The target was a colicin D C-terminal domain-containing protein from Pseudomonadota.

Target sequence: MKTKKNTETLTKFKSAIEAHLADASTLPKGTYQREKGSTVFFNSKTNNMVIIGADGKFVSGWKLDPNTPQFKNYLNNGVLQ

Starting nanobody, numbered sequentially along the chain: QVQLQESGGGLVQAGGSLRLSCTTSGFTHKPLKISWFRQAPGEEREFVGAIWVSSGSTYYADSVKGRFTISRDNAKNTFYLQMNSLKTEDTAVYYCAAWVLVLLDDGSLKLYYYWGQGTQVTVSS

The predicted pose of the binder on its target:
Amino acid sequence: MKTKKNTETLTKFKSAIEAHLADASTLPKGTYQREKGSTVFFNSKTNNMVIIGADGKFVSGWKLDPNTPQFKNYLNNGVLQ
Amino acid sequence: QVQLQESGGGLVQAGGSLRLSCTTSGFTHKPLKISWFRQAPGEEREFVGAIWVSSGSTYYADSVKGRFTISRDNAKNTFYLQMNSLKTEDTAVYYCAAWVLVLLDDGSLKLYYYWGQGTQVTVSS
């Protein structure tokens, strides 16, 4: 259930996701292993990514650590683990 | 009901210009972006460029950068693709599409796509 404070927080979160998706360096690449049919929207300048499910819903987002095997596997194989 | 309608396509000589229009109506939530895509026969649909509705910021595919410009009218319900220095490889059906990110009642975010019918652009040598 939404409250006034909860709605304000969700609106700010929505705006952050919009800014990420609108960025010129954000491209759809690969899928999230834990969400069948998902698309990863990765920004190569910030290393932030946003996962959108097959149904179009936002699943998750975080910053990939460039010093990890997860980062290299995603870049090479398009599978986010 | 949500509608996008492209217009302004046609036949043009290489080196010429065309301006396409995308008229939007029936949106209950403001679009995040208005994008232009194109599809040549036998090819997959290709991104051309986009405009962020709130800020007016634009982004283009490398193949059209410097030749194509996206803009919006003062009424804010029509978006344009100005195509200059046209090449034969620009021949395609051009589509406008609207991205809408909706905050649902359960607190989730959902991205919806709306597409126009397309308008043919043919560039002759």

All structures and binding effects described here were inferred by computation, not observed in experiments.

Round 1 swapped the binder's lysine 110 to glutamate, in CDR3, where the lysine lay against target Gly56 and Lys57. In this variant, the predicted hold on the target was far weaker than in the starting design. It could not be placed reliably on the target, perhaps because nearby target Asp55 repelled the new negative charge.

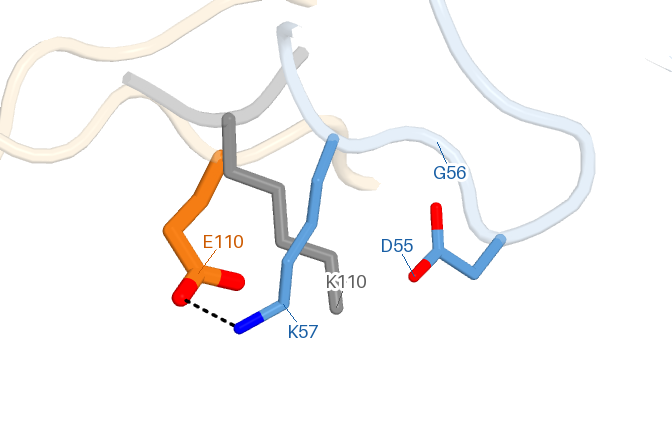
Lysine 110 (gray) to glutamate (orange), with target Asp55, Gly56 and Lys57 in blue. Each close-up shows one of several predicted models, with close polar atoms joined by dashes; the discussion ignores those that don't recur across predictions.

Round 2 swapped CDR3 leucine 104 to threonine; the leucine only grazed target Lys57. The variant was predicted to bind more loosely than its parent, the best design so far. Its position on the target was uncertain, and so faint an original contact did not explain the loss.

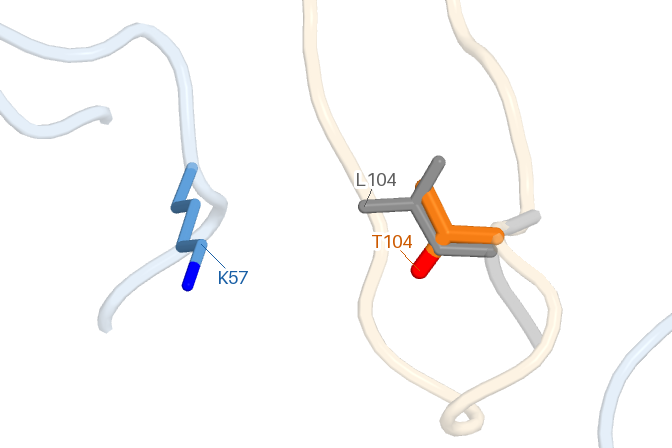
Leucine 104 to threonine, with target Lys57.

Round 3 swapped CDR3 leucine 111 to tyrosine, at a residue whose backbone hydrogen-bonded to that of target Gly56. The variant was modelled as a far weaker binder than the parent. No dependable arrangement emerged, suggesting that the ring was too large to let the backbones pair.

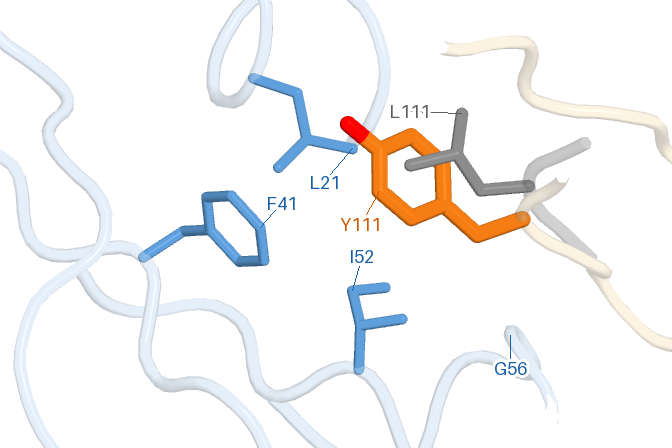
Leucine 111 to tyrosine, with target Leu21, Phe41, Ile52 and Gly56.

Round 4 swapped CDR3 leucine 103 to tryptophan; the leucine rested on target Leu10 and Lys14. With this swap, binding was expected to weaken greatly. The complex could not be modelled with confidence, and the broad double ring may have fitted poorly against the target's helix.

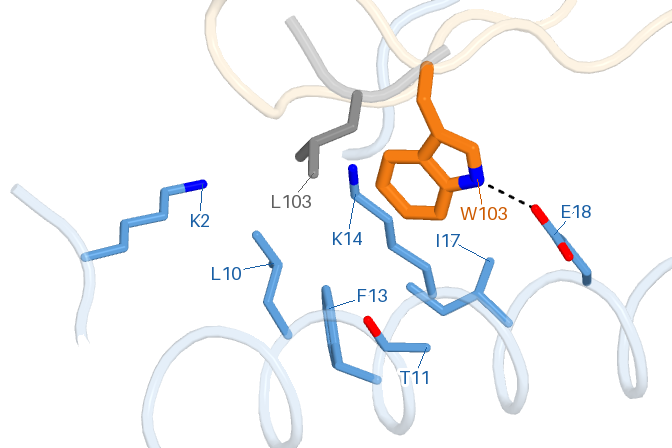
Leucine 103 to tryptophan, with target Leu10, Phe13, Lys14 and Glu18.

Round 5 swapped the same leucine 103 to tyrosine, again beside target Leu10 and Lys14. The binder's computed hold was stronger, and this variant became the parent. Tyr103 kept the leucine's contacts and added a hydrogen bond to the backbone of target Leu10. Elsewhere, binder Asp106 formed a salt bridge with target Lys57, and binder Leu111 reached target Leu21. A single ring with a polar tip probably suited this partly polar surface.

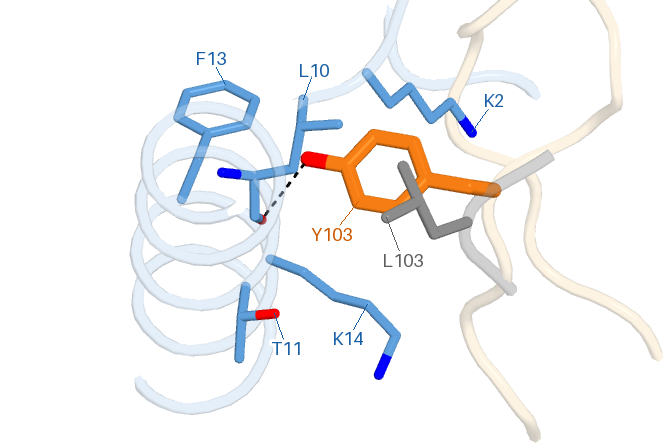
Leucine 103 to tyrosine, with target Leu10, Thr11, Phe13 and Lys14.

Round 6 swapped CDR2 tryptophan 52 to arginine; the tryptophan sat against target Leu21 and Ala22. The variant was predicted to bind more tightly and was carried forward. Arg52 kept only the Ala22 contact, and the binder shifted. Its Leu32 and Lys33 met target Ala22, and Lys33 hydrogen-bonded to the backbone of target Leu21. Binder Leu101 lost its contact with target Ile17 and its backbone hydrogen bond to target Lys14, while Tyr103 gave up its recent hydrogen bond. Removing the bulky ring may have let CDR1 settle against the end of the helix.

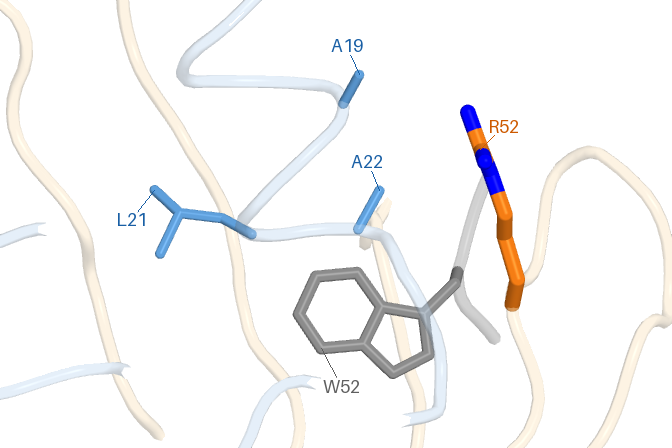
Tryptophan 52 to arginine, with target Ala19, Leu21 and Ala22.

Round 7 swapped CDR2 alanine 50 to aspartate, where the alanine touched target Ala24. The variant was computed to be a far weaker binder than the parent. Asp50 still touched Ala24, and binder Phe37 and Tyr113 gained contacts, but binder Leu32 lost target Glu18, and binder Lys33 lost its packing with target Asp23 and its hydrogen bond to target Thr26. Burying a charge against a methyl group was a likely cost.

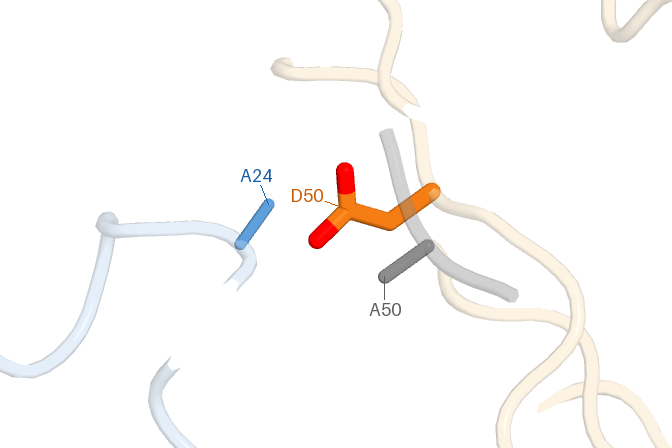
Alanine 50 to aspartate, with target Ala24.

Round 8 repeated lysine 110 to glutamate in the current parent, where the lysine lay along target Gly56 and Lys57 and also hydrogen-bonded to the backbone of target Asp55. With the swap applied, binding was again expected to weaken sharply. Glu110 kept the packing but lost that bond. Binder Leu109 gained target Phe58, while binder Trp99 and Leu101 lost target Leu21. Glutamate's inability to donate a hydrogen bond, and its charge near Asp55, probably both mattered.

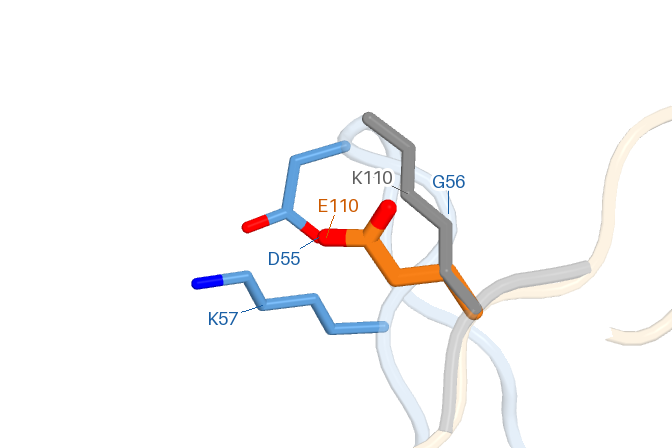
Lysine 110 to glutamate, with target Asp55, Gly56 and Lys57.

Round 9 swapped arginine 52 to glutamine; the arginine touched target Ala22. The predicted hold was essentially unchanged, and the parent stayed. Gln52 made the same contact, suggesting that a positive charge was unnecessary here.

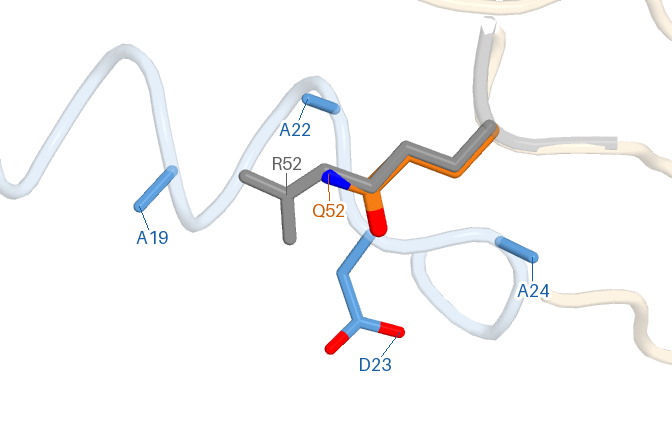
Arginine 52 to glutamine, with target Ala19, Ala22, Asp23 and Ala24.

Round 10 swapped CDR3 tyrosine 113 to isoleucine; the tyrosine just brushed target Pro28. The variant was modelled as binding more tightly and became the parent. Ile113 settled against target Phe41, although binder Lys33 lost packing with target Ala22 and Asp23, and binder Trp99 with target Leu21. The compact hydrophobic side chain apparently fitted the target's aromatic ring better.

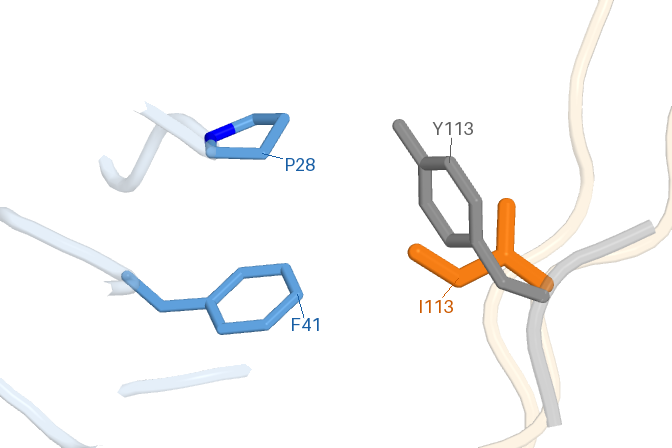
Tyrosine 113 to isoleucine, with target Pro28 and Phe41.

Round 11 swapped CDR1 lysine 33 to tryptophan; the lysine hydrogen-bonded to the backbone at target Leu21, Asp23 and Thr26. The variant was predicted to be a far weaker binder than the parent. It found no convincing placement, plausibly because a rigid ring could not replace an ammonium group nestled among backbone carbonyls.

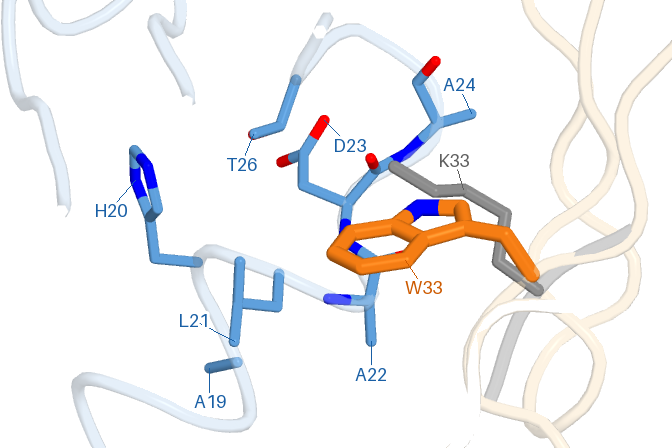
Lysine 33 to tryptophan, overlaid on the parent's pose, with target Leu21, Asp23 and Thr26.

Round 12 swapped arginine 52 to tryptophan, returning the starting residue to the position beside target Ala22. With this swap, binding was expected to weaken greatly. The binder's position became uncertain, consistent with the inference that a large ring here obstructed the fit adopted in round 6.

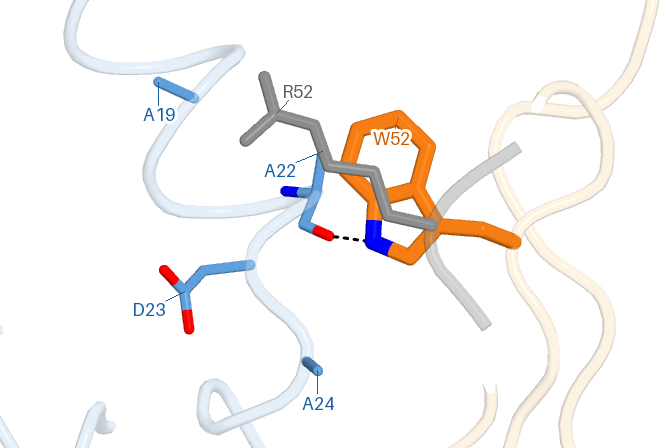
Arginine 52 to tryptophan, with target Ala19, Ala22, Asp23 and Ala24.

Round 13 swapped leucine 111 to isoleucine. The leucine sat among target Leu21, Phe41 and Ile52, its backbone bonded to that of target Gly56. In this variant, the computed hold was far weaker. Ile111 kept all of this except the Phe41 contact, while binder Leu101 lost target Leu21 and binder Tyr103 lost packing with target Glu18. Branching closer to the backbone probably spoiled a close fit, so hydrophobicity alone seemed insufficient.

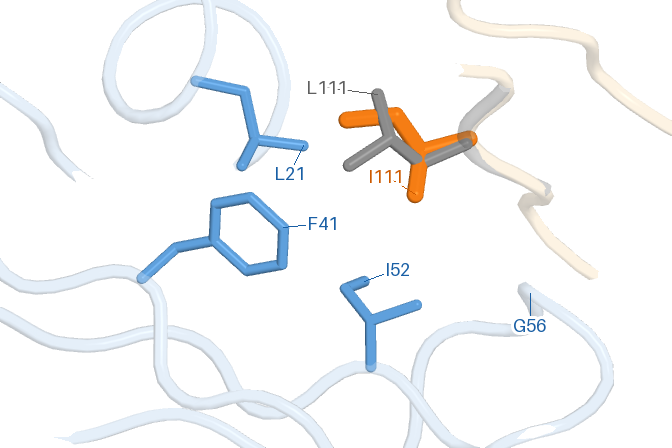
Leucine 111 to isoleucine, with target Leu21, Phe41, Ile52 and Gly56.

Round 14 swapped arginine 52 to asparagine, at the contact with target Ala22. The variant was predicted to bind much like the parent, which was retained. Asn52 kept that contact and hydrogen-bonded to the Ala22 backbone, and binder Lys33 also touched Ala22. The new bond may merely have replaced one made with water.

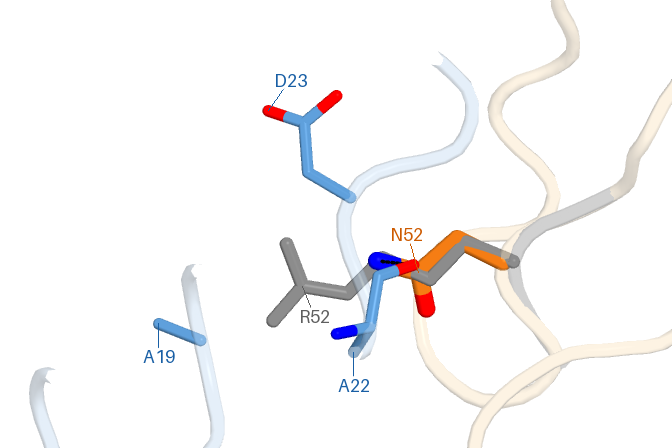
Arginine 52 to asparagine, with target Ala19, Ala22 and Asp23.

Round 15 swapped the binder's serine 57 to glycine, in CDR2, where the serine scarcely reached target Ala24. The variant differed little from the parent in modelled binding and was not kept. The glycine made the same marginal contact, so the serine side chain likely contributed little.

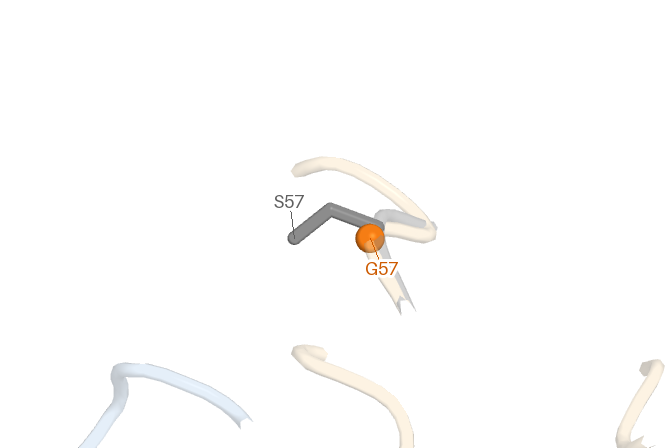
Serine 57 to glycine, with no target residue near enough to be drawn.

Round 16 swapped CDR1 leucine 32 to aspartate; the leucine leaned on target Glu18 and Ala22. With this swap, binding was expected to weaken. Asp32 only skimmed Ala22. Binder Lys33 gained contact with Ala22 and binder Tyr103 bonded to the backbone of target Lys14, but binder Leu109 lost its contact with that lysine. Reduced packing and repulsion from Glu18 were plausible causes.

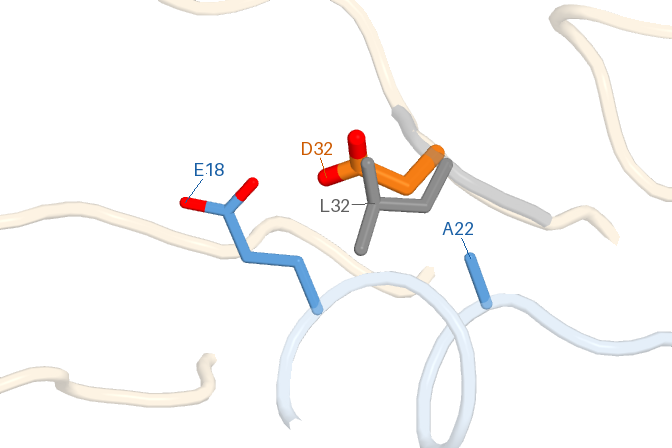
Leucine 32 to aspartate, with target Glu18 and Ala22.

Round 17 swapped lysine 110 to leucine, where the lysine ran alongside target Gly56 and Lys57. The binder's predicted hold was weaker. Leu110 preserved those contacts, but binder Leu101 and Tyr103 lost packing with target Leu21 and Glu18, respectively. The penalty was milder than with glutamate, which fitted a preference for positive charge near target Asp55.

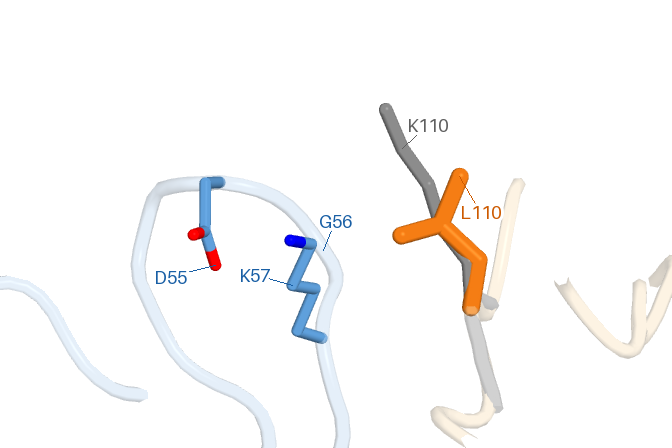
Lysine 110 to leucine, with target Asp55, Gly56 and Lys57.

The best design overall came from round 10 and carried leucine 103 to tyrosine, tryptophan 52 to arginine and tyrosine 113 to isoleucine. It was predicted to bind far better than the start, with a confidently modelled interface.

Final sequence: QVQLQESGGGLVQAGGSLRLSCTTSGFTHKPLKISWFRQAPGEEREFVGAIRVSSGSTYYADSVKGRFTISRDNAKNTFYLQMNSLKTEDTAVYYCAAWVLVYLDDGSLKLYIYWGQGTQVTVSS

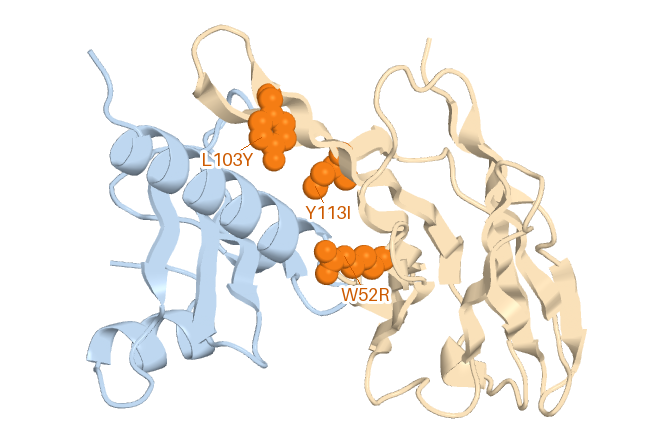
The final complex, with the target in pale blue, the binder in pale orange and the side chains that differ from the start as orange spheres.

The predictions favored a CDR3 that paired its backbone with the target's, through binder Leu109 to target Phe58 and binder Leu111 to target Gly56. Position 111 did best as leucine, fitted among target Leu21, Phe41 and Ile52, with binder Trp99 and a compact, hydrophobic Ile113 also covering Phe41. Position 110 favored a positive lysine. Position 103 favored tyrosine, which in the final design lay against target Lys14 and Glu18 and hydrogen-bonded to the latter.

Around the end of the target's helix, the models favored binder Lys33 as a donor to backbone carbonyls, a nonpolar Leu32 and a small, uncharged Ala50. Position 52 accepted polar side chains, with arginine, glutamine and asparagine about equal. Binder Phe37, Phe47 and Tyr59 extended the interface over target Ala24, Ser25, Leu27 and Pro28, although they, like Trp99 and Leu109, were never varied.

The predictions argued against acidic residues at binder positions 32, 50 and 110, tryptophan at 33, 52 and 103, tyrosine or isoleucine at 111, leucine at 110 and threonine at 104.